Biochemist: The target is nitrous-oxide reductase: MNRIAHRRAFLAYTGALAFAGLAAWTSAAPARRVVPMVARKWTFVPGTVQARKGEVLLFQLTAPEVPMGFSLPDFKVRTDVVPGQPATLELVADKAGSFTYLCDVFCGEGHETMNGTLVVSE

The starting binder is a nanobody, numbered sequentially along its chain: QVQLVESGGALVQPGGSLRLSCAASGRSISNYNFRWYRQAPGKEREWVAYISYNGDYILYEDSVKGRFTISRDDARNTVYLQMNSLKPEDTAVYYCAASPARSRDGRMYWGQGTQVTVSS

Predicted starting complex, target first:
Amino acid sequence: MNRIAHRRAFLAYTGALAFAGLAAWTSAAPARRVVPMVARKWTFVPGTVQARKGEVLLFQLTAPEVPMGFSLPDFKVRTDVVPGQPATLELVADKAGSFTYLCDVFCGEGHETMNGTLVVSE
Amino acid sequence: QVQLVESGGALVQPGGSLRLSCAASGRSISNYNFRWYRQAPGKEREWVAYISYNGDYILYEDSVKGRFTISRDDARNTVYLQMNSLKPEDTAVYYCAASPARSRDGRMYWGQGTQVTVSS
């Protein structure tokens, strides 16, 4: 077996594996990341969530005091968050930027200040 | 698009009873969670009661627990608040609100309110 055949076989094998690995298998969905979130009067904890573009977030929401809401208007999703019934909200962070999440249920004068930020990096 | 109209507010004496109605139109209420809020003069709007879209989960604010009962009649497209043993501190404008049961595209809907006055 000559050295050219070895190099061509290696490059073809490496190229096929790399292309097949990159094209087919690097498109595998990112792992779902759980984001625990507590809605209190009148704040979300955490107040900022960092994510990468393409990441799948599973928000796990609780509201220990009164029924509240959780909304990400730029992604057109929302859920009620009710004492005694934890809610889940799945989000695909499919665009980069800074996006507000907010309580969309009128919950008093603190309503205007009850928000947080989802930061999605490239 | 859901439109909500509250009714049944009145002047009553302490210890009296009222039944508020929240009539919905535009869509069936079967996919909506409902809640009642109230706002007394000079006070912030506060949550009173909650009922899930299927009726399986119901909550009350502590000060009304045992006196108020939220219910739904999906066939009549209406949510109710039965208020018993009324006190002067229950005096407020009462609002119903609806939210989608599913976390996909949707919005909150509010009624215009109905006045309840509890006074001698």
């Amino acid at each position: 077996m000559n050295r050219i055949a070895h190099r061509r076989a290696f490059l073809a094998y490496t190229g096929a594996l790399a292309f097949a690995g990159l094209a087919a298998w690097t498109s595998a969905a990112p792992a779902r990341r759980v984001v625990p979130m507590v809605a209190r009067k009148w704040t979300f904890v955490p107040g900022t969530v960092q994510a990468r573009k393409g990441e799948v977030l599973l928000f796990q929401l609780t509201a220990p005091e009164v029924p509240m809401g959780f909304s990400l208007p730029d992604f057109k999703v929302r859920t009620d968050v009710v004492p005694g019934q934890p809610a889940t909200l799945e989000l695909v962070a499919d665009k980069a930027g800074s996006f507000t999440y907010l309580c969309d249920v009128f919950c008093g004068e603190g309503h205007e200040t009850m928000n947080g930020t989802l930061v999605v990096s490239e | 698009q859901v439109q909500l109209v509250e009714s049944g507010g009145a002047l009553v004496q302490p210890g009296g009873s009222l039944r508020l109605s929240c009539a919905a139109s535009g869509r069936s209420i079967s996919n909506y969670n409902f809640r009642w809020y109230r706002q007394a003069p000079g006070k912030e709007r506060e949550w009173v009661a909650y009922i899930s879209y299927n009726g399986d989960y119901i909550l009350y604010e502590d000060s009304v627990k045992g006196r108020f009962t939220i219910s739904r009649d999906d066939a009549r497209n209406t949510v109710y608040l039965q208020m018993n043993s009324l006190k002067p501190e229950d005096t407020a404008v009462y609002y119903c609100a609806a939210s989608p049961a599913r976390s996909r595209d949707g919005r909150m809907y509010w009624g215009q309110g109905t006045q309840v006055t509890v006074s001698s």

Structural biologist: All structures and binding effects discussed here are computed rather than measured.

Biochemist: Does the binder mutation S103->P make a weaker or stronger partner?

Structural biologist: Neither, by prediction, so the starting design remains our template, the best so far. In CDR3, serine's backbone hydrogen bond to target R78 gives way to proline resting against target T79, perhaps an even trade.

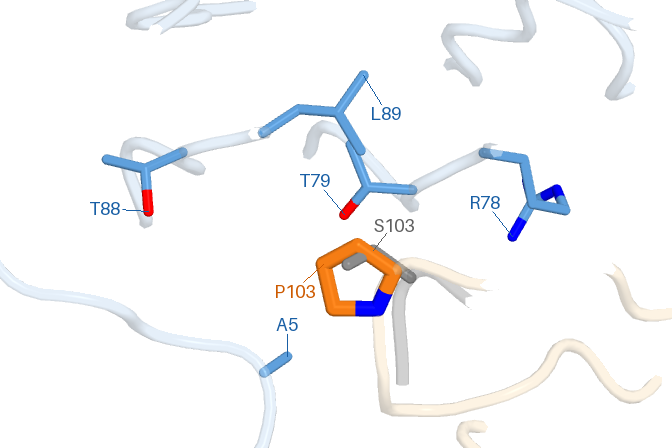
Binder S103->P near target R78, T79 and T88, with the old side chain gray, the new one orange and target residues blue. Throughout, dashed lines are the polar contacts of just the one model drawn; the description keeps to bonds found in a majority of the models.

Biochemist: Does Y50->E with G106->N improve affinity?

Structural biologist: No, predicted affinity drops sharply, and no reliable binding arrangement emerges. Binder Y50 in CDR2 covers target P67 and V82, while binder G106 only grazes target R78. A charge probably suits that nonpolar patch poorly, though either mutation could be responsible.

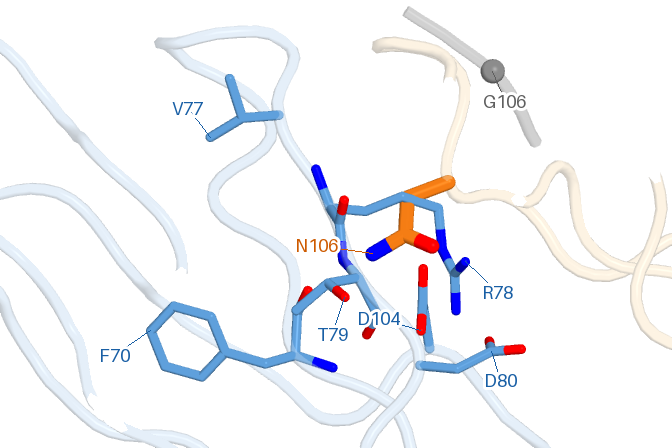
G106->N, overlaid on the earlier pose, near target R78, T79 and D80.

Biochemist: Does Y57->W make the binder stickier?

Structural biologist: No, less sticky in the model. Tryptophan keeps this CDR2 residue's contacts with target P83, G84 and Q85 but loses V82. Hydrogen bonds from CDR3 to target D80 and R78 also disappear, suggesting that the larger ring shifts the binder.

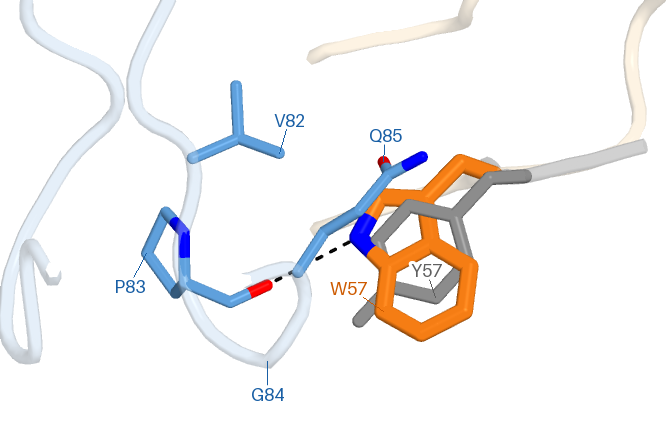
Y57->W beside target V82, P83, G84 and Q85.

Biochemist: Is the L59->W variant weaker or stronger?

Structural biologist: Much weaker, the prediction says. This CDR2 leucine nestles against target V82 and P83, whereas the variant cannot be placed with confidence. Tryptophan may simply be too bulky there.

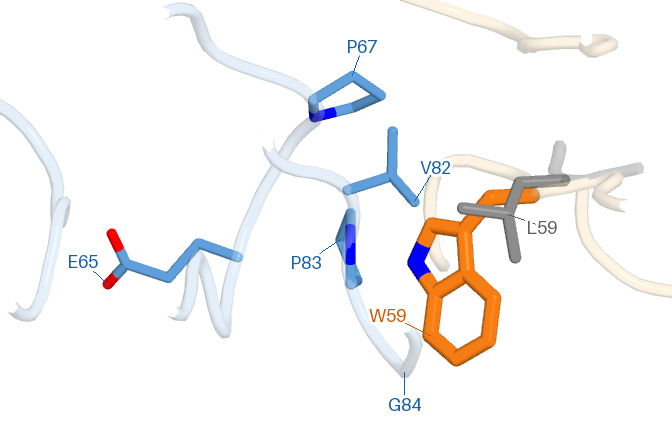
L59->W near target P67, V82 and P83.

Biochemist: Does affinity improve with S99->T and P100->G?

Structural biologist: No, computed affinity drops. In CDR3, position 99 still hydrogen-bonds to target D80 and position 100 still brushes target R78. Binder R104 gains contact with target K76, but binder S103 loses its backbone bond to R78. Glycine might loosen the loop, though its effect is not isolated.

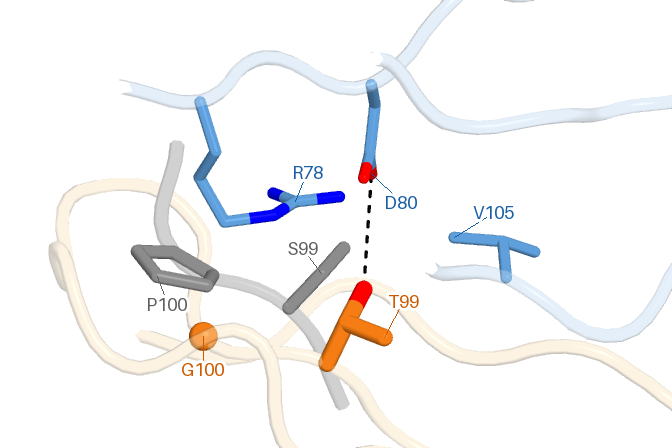
S99->T and P100->G near target R78, D80 and V105.

Biochemist: Is the binder stickier with M108->V?

Structural biologist: Yes, it is predicted to be stickier, and this becomes the template. Both side chains lie against target D104 and V105, and binder D105 gains a backbone hydrogen bond with target K76. The compact, branched valine may steady CDR3.

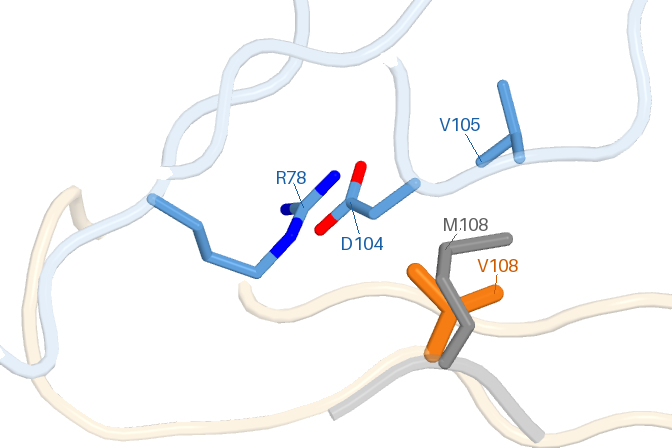
M108->V near target R78, D104 and V105.

Biochemist: Do Y50->R and R102->S make a weaker or stronger partner?

Structural biologist: Far weaker, by prediction, with no dependable pose. Binder R102 only skims target R78, so losing the tyrosine ring over target P67 and V82 seems the likelier cause.

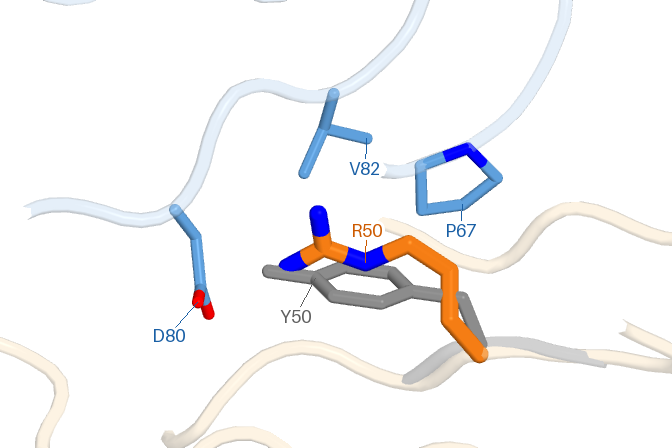
Y50->R, overlaid on the earlier pose, near target P67, D80 and V82.

Biochemist: Does pairing S99->H with R102->S improve affinity?

Structural biologist: No, modelled affinity falls steeply. Histidine leans on target V105 instead of hydrogen-bonding to D80, and binder V108 loses its contact with that valine. Position 102 remains marginal, so I suspect crowding at 99.

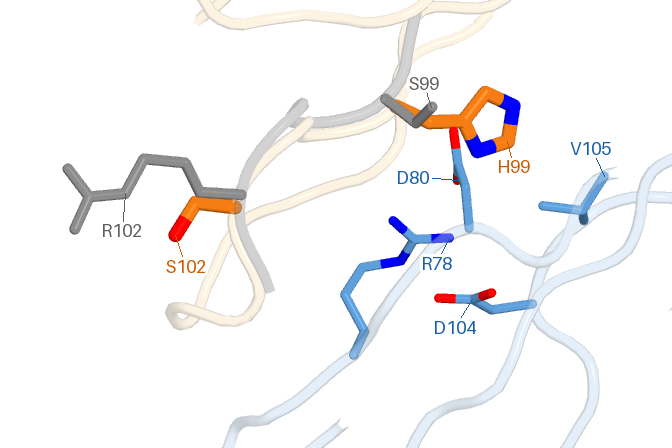
S99->H and R102->S near target R78, D80 and V105.

Biochemist: Do Y50->T and S99->W make it stickier?

Structural biologist: No, it is predicted to be much less sticky, and its placement is uncertain. The pair removes both the ring over target P67 and V82 and the small hydroxyl serving target D80. Either loss could matter.

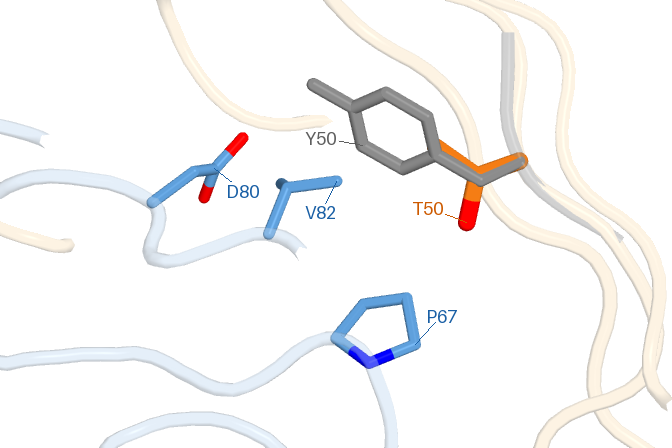
Y50->T, overlaid on the earlier pose, near target P67, D80 and V82.

Biochemist: Is R104->K weaker or stronger?

Structural biologist: Apparently neither in the model, so the template stays. This CDR3 arginine only brushes target K76, V77 and R78. Lysine keeps the charge and similarly faint contact with K76 and R78.

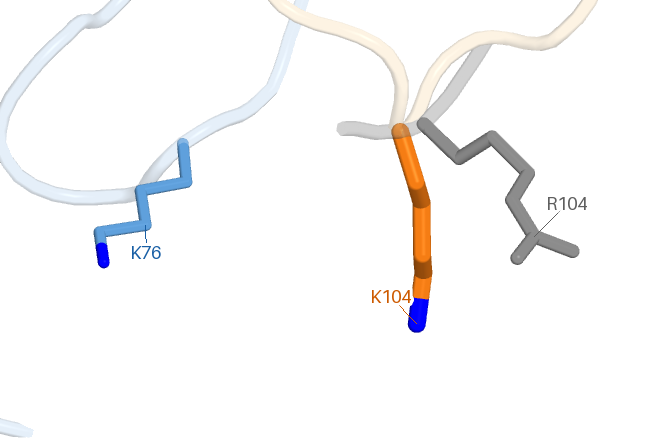
R104->K near target K76.

Biochemist: Does N33->D improve affinity?

Structural biologist: No, expected affinity plunges, and no convincing complex forms. This CDR1 asparagine hydrogen-bonds to target D80. Aspartate replaces its donor group with a negative charge, which probably repels D80.

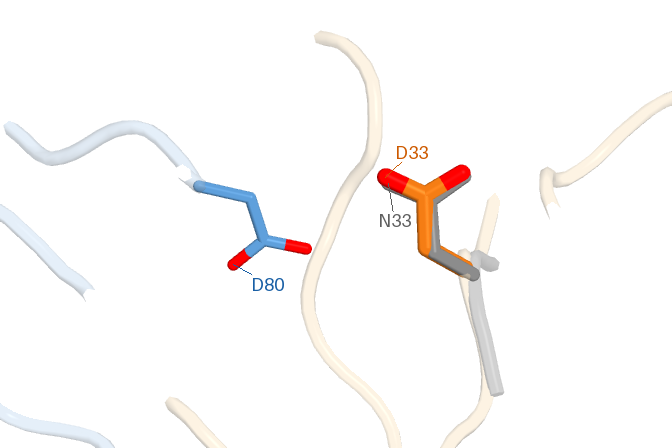
N33->D near target D80.

Biochemist: Is it stickier with Y57->H and D105->R?

Structural biologist: No, far less sticky, as computed. Histidine touches target D80 and V82 and hydrogen-bonds to Q85, giving up tyrosine's bond to P83. Binder position 105 loses its backbone bond to target K76 and just reaches target H111 and E112. The binder seems to shift, with neither mutation separately to blame.

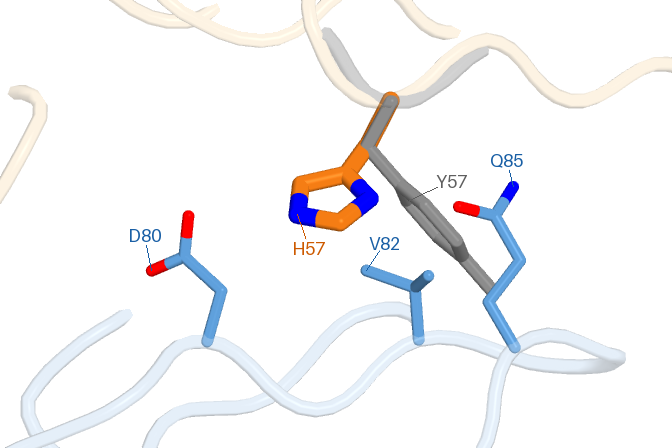
Y57->H near target D80, V82 and Q85, with the old binder overlaid on the new pose.

Biochemist: Is Y50->V alone a weaker or stronger partner?

Structural biologist: Much weaker, the model indicates. Valine keeps target P67 but misses V82, and binder Y57 loses target G84. New contacts with target F106, E109 and R78 do not compensate. Hydrophobicity alone seems insufficient without the ring's reach.

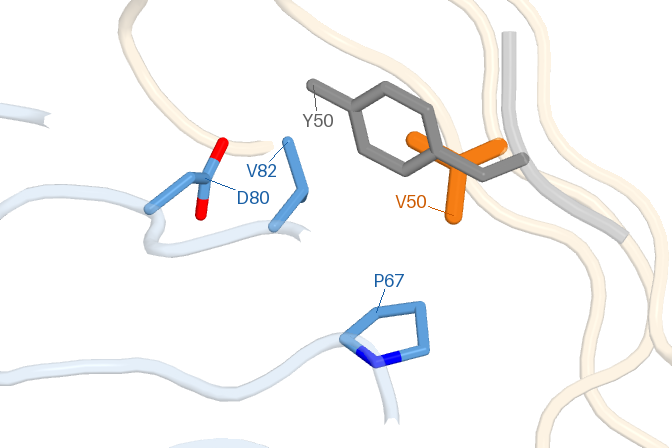
Y50->V near target P67, D80 and V82.

Biochemist: Do P100->R and R102->L raise affinity?

Structural biologist: No, predicted affinity drops. Binder P100 rests on target R78 and binder R102 grazes it, but neither replacement holds a contact. Although binder R104 gains target T88 and L89, the backbone bond to target K76 goes. Binder R35 also sits close to R78, possibly adding repulsion.

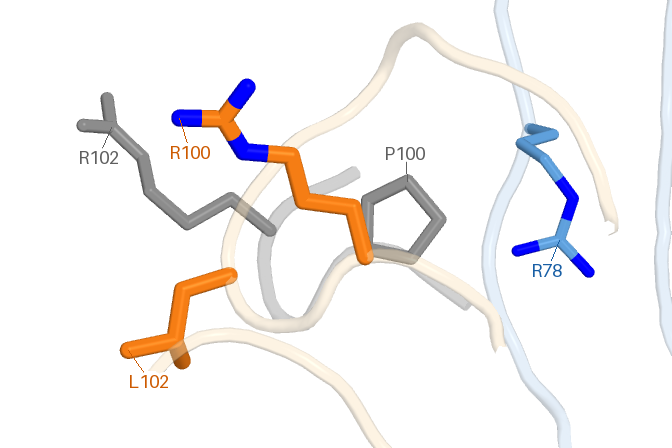
P100->R and R102->L near target R78.

Biochemist: Does Y57->F make it stickier?

Structural biologist: No, about equally sticky by prediction, so tyrosine stays. Phenylalanine retains target V82 and Q85 but loses G84 and the hydrogen bond to P83. Elsewhere, the bond to target K76 goes while binder Y50 gains one to target D80. The hydroxyl at 57 looks dispensable.

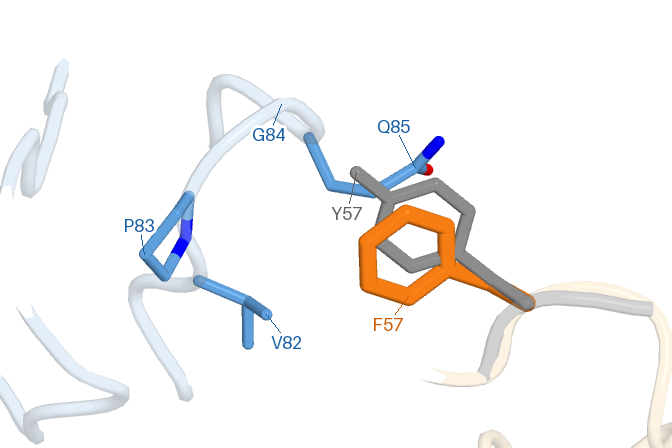
Y57->F beside target V82, P83, G84 and Q85.

Biochemist: Is S28->T with S103->P weaker or stronger?

Structural biologist: Stronger, as modelled, and both enter the template. Position 28 in CDR1 makes no lasting contact either way. Proline settles against target T79, where serine makes only glancing contact, and binder Y37 gains target V105. Proline alone is neutral in the first round, so the gain may depend on binder V108 or T28.

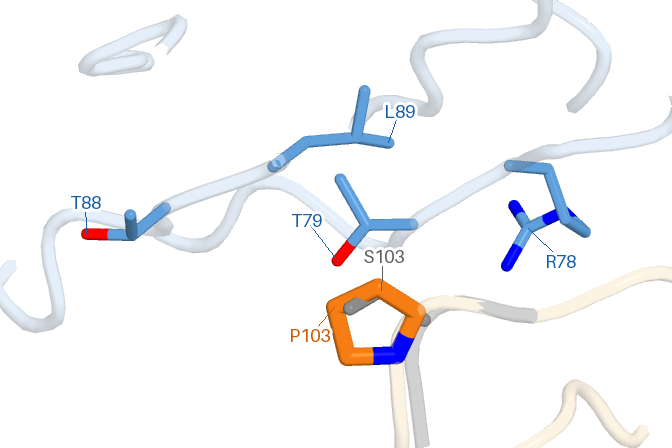
S103->P near target R78, T79, T88 and L89.

Biochemist: Does R104->M improve affinity?

Structural biologist: Yes, predicted affinity improves, and methionine joins the template. Both residues make a backbone hydrogen bond with target R78, so the contacts do not explain the gain. Removing positive charge near target K76 and R78 might help, consistent with lysine making little difference.

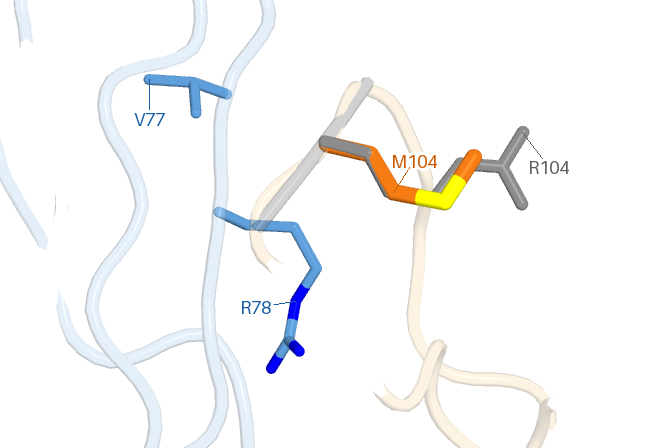
R104->M near target V77 and R78.

Biochemist: Do S99->Y and P103->Q make it stickier?

Structural biologist: No, far less sticky in the prediction. Position 99 trades its bond to target D80 for contact with V105, and position 103 moves from target T79 to V77. Despite new hydrogen bonds elsewhere, binder M104 loses its backbone bond to target R78, and binder V108 loses target D104. Either mutation could be distorting CDR3.

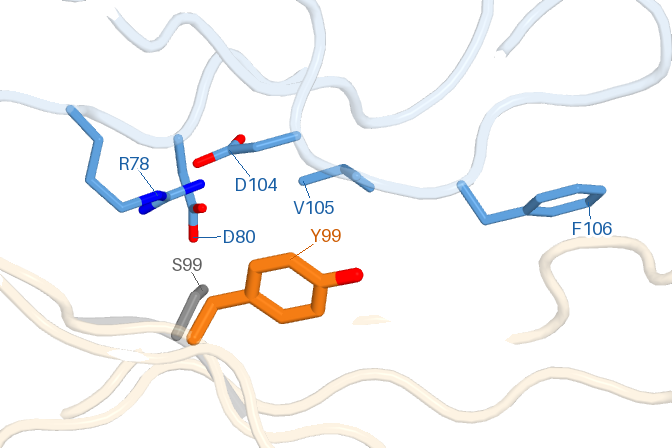
S99->Y near target R78, D80 and V105.

Biochemist: Which design is best overall?

Structural biologist: The one carrying S28->T, S103->P, R104->M and M108->V, predicted to bind far better than the start: QVQLVESGGALVQPGGSLRLSCAASGRTISNYNFRWYRQAPGKEREWVAYISYNGDYILYEDSVKGRFTISRDDARNTVYLQMNSLKPEDTAVYYCAASPARPMDGRVYWGQGTQVTVSS

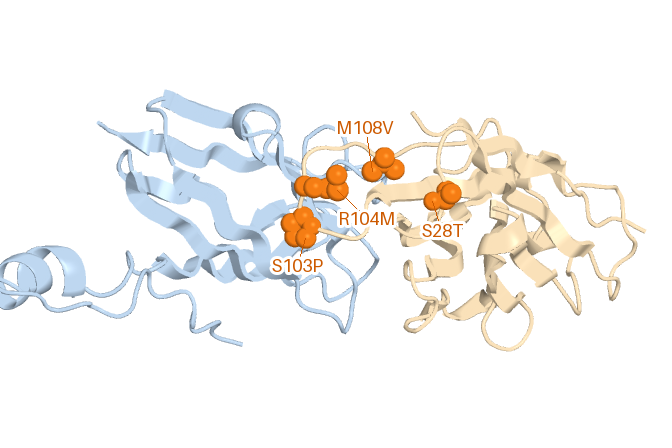
The final complex, with the target pale blue, the binder pale orange and the mutated side chains as orange spheres.

Biochemist: What does this target want from a binder?

Structural biologist: The predictions favor hydrogen-bond donors around target D80: binder N33, a small S99, and R35 with its salt bridge. Over target P67 and V82 through Q85, they favor tyrosine at binder position 50, tyrosine or phenylalanine at 57, and leucine rather than tryptophan at 59. In the binder framework, W47 covers target V66 and P67, while R45 and W110 meet target F106, though no round varies them.

In CDR3, they favor backbone pairing with target K76 and R78, uncharged methionine at 104 and compact valine at 108, with proline at 103 possibly helping. They argue against an acid facing target D80, losing the ring at binder position 50 and, judging only from paired mutations, bulk at 99.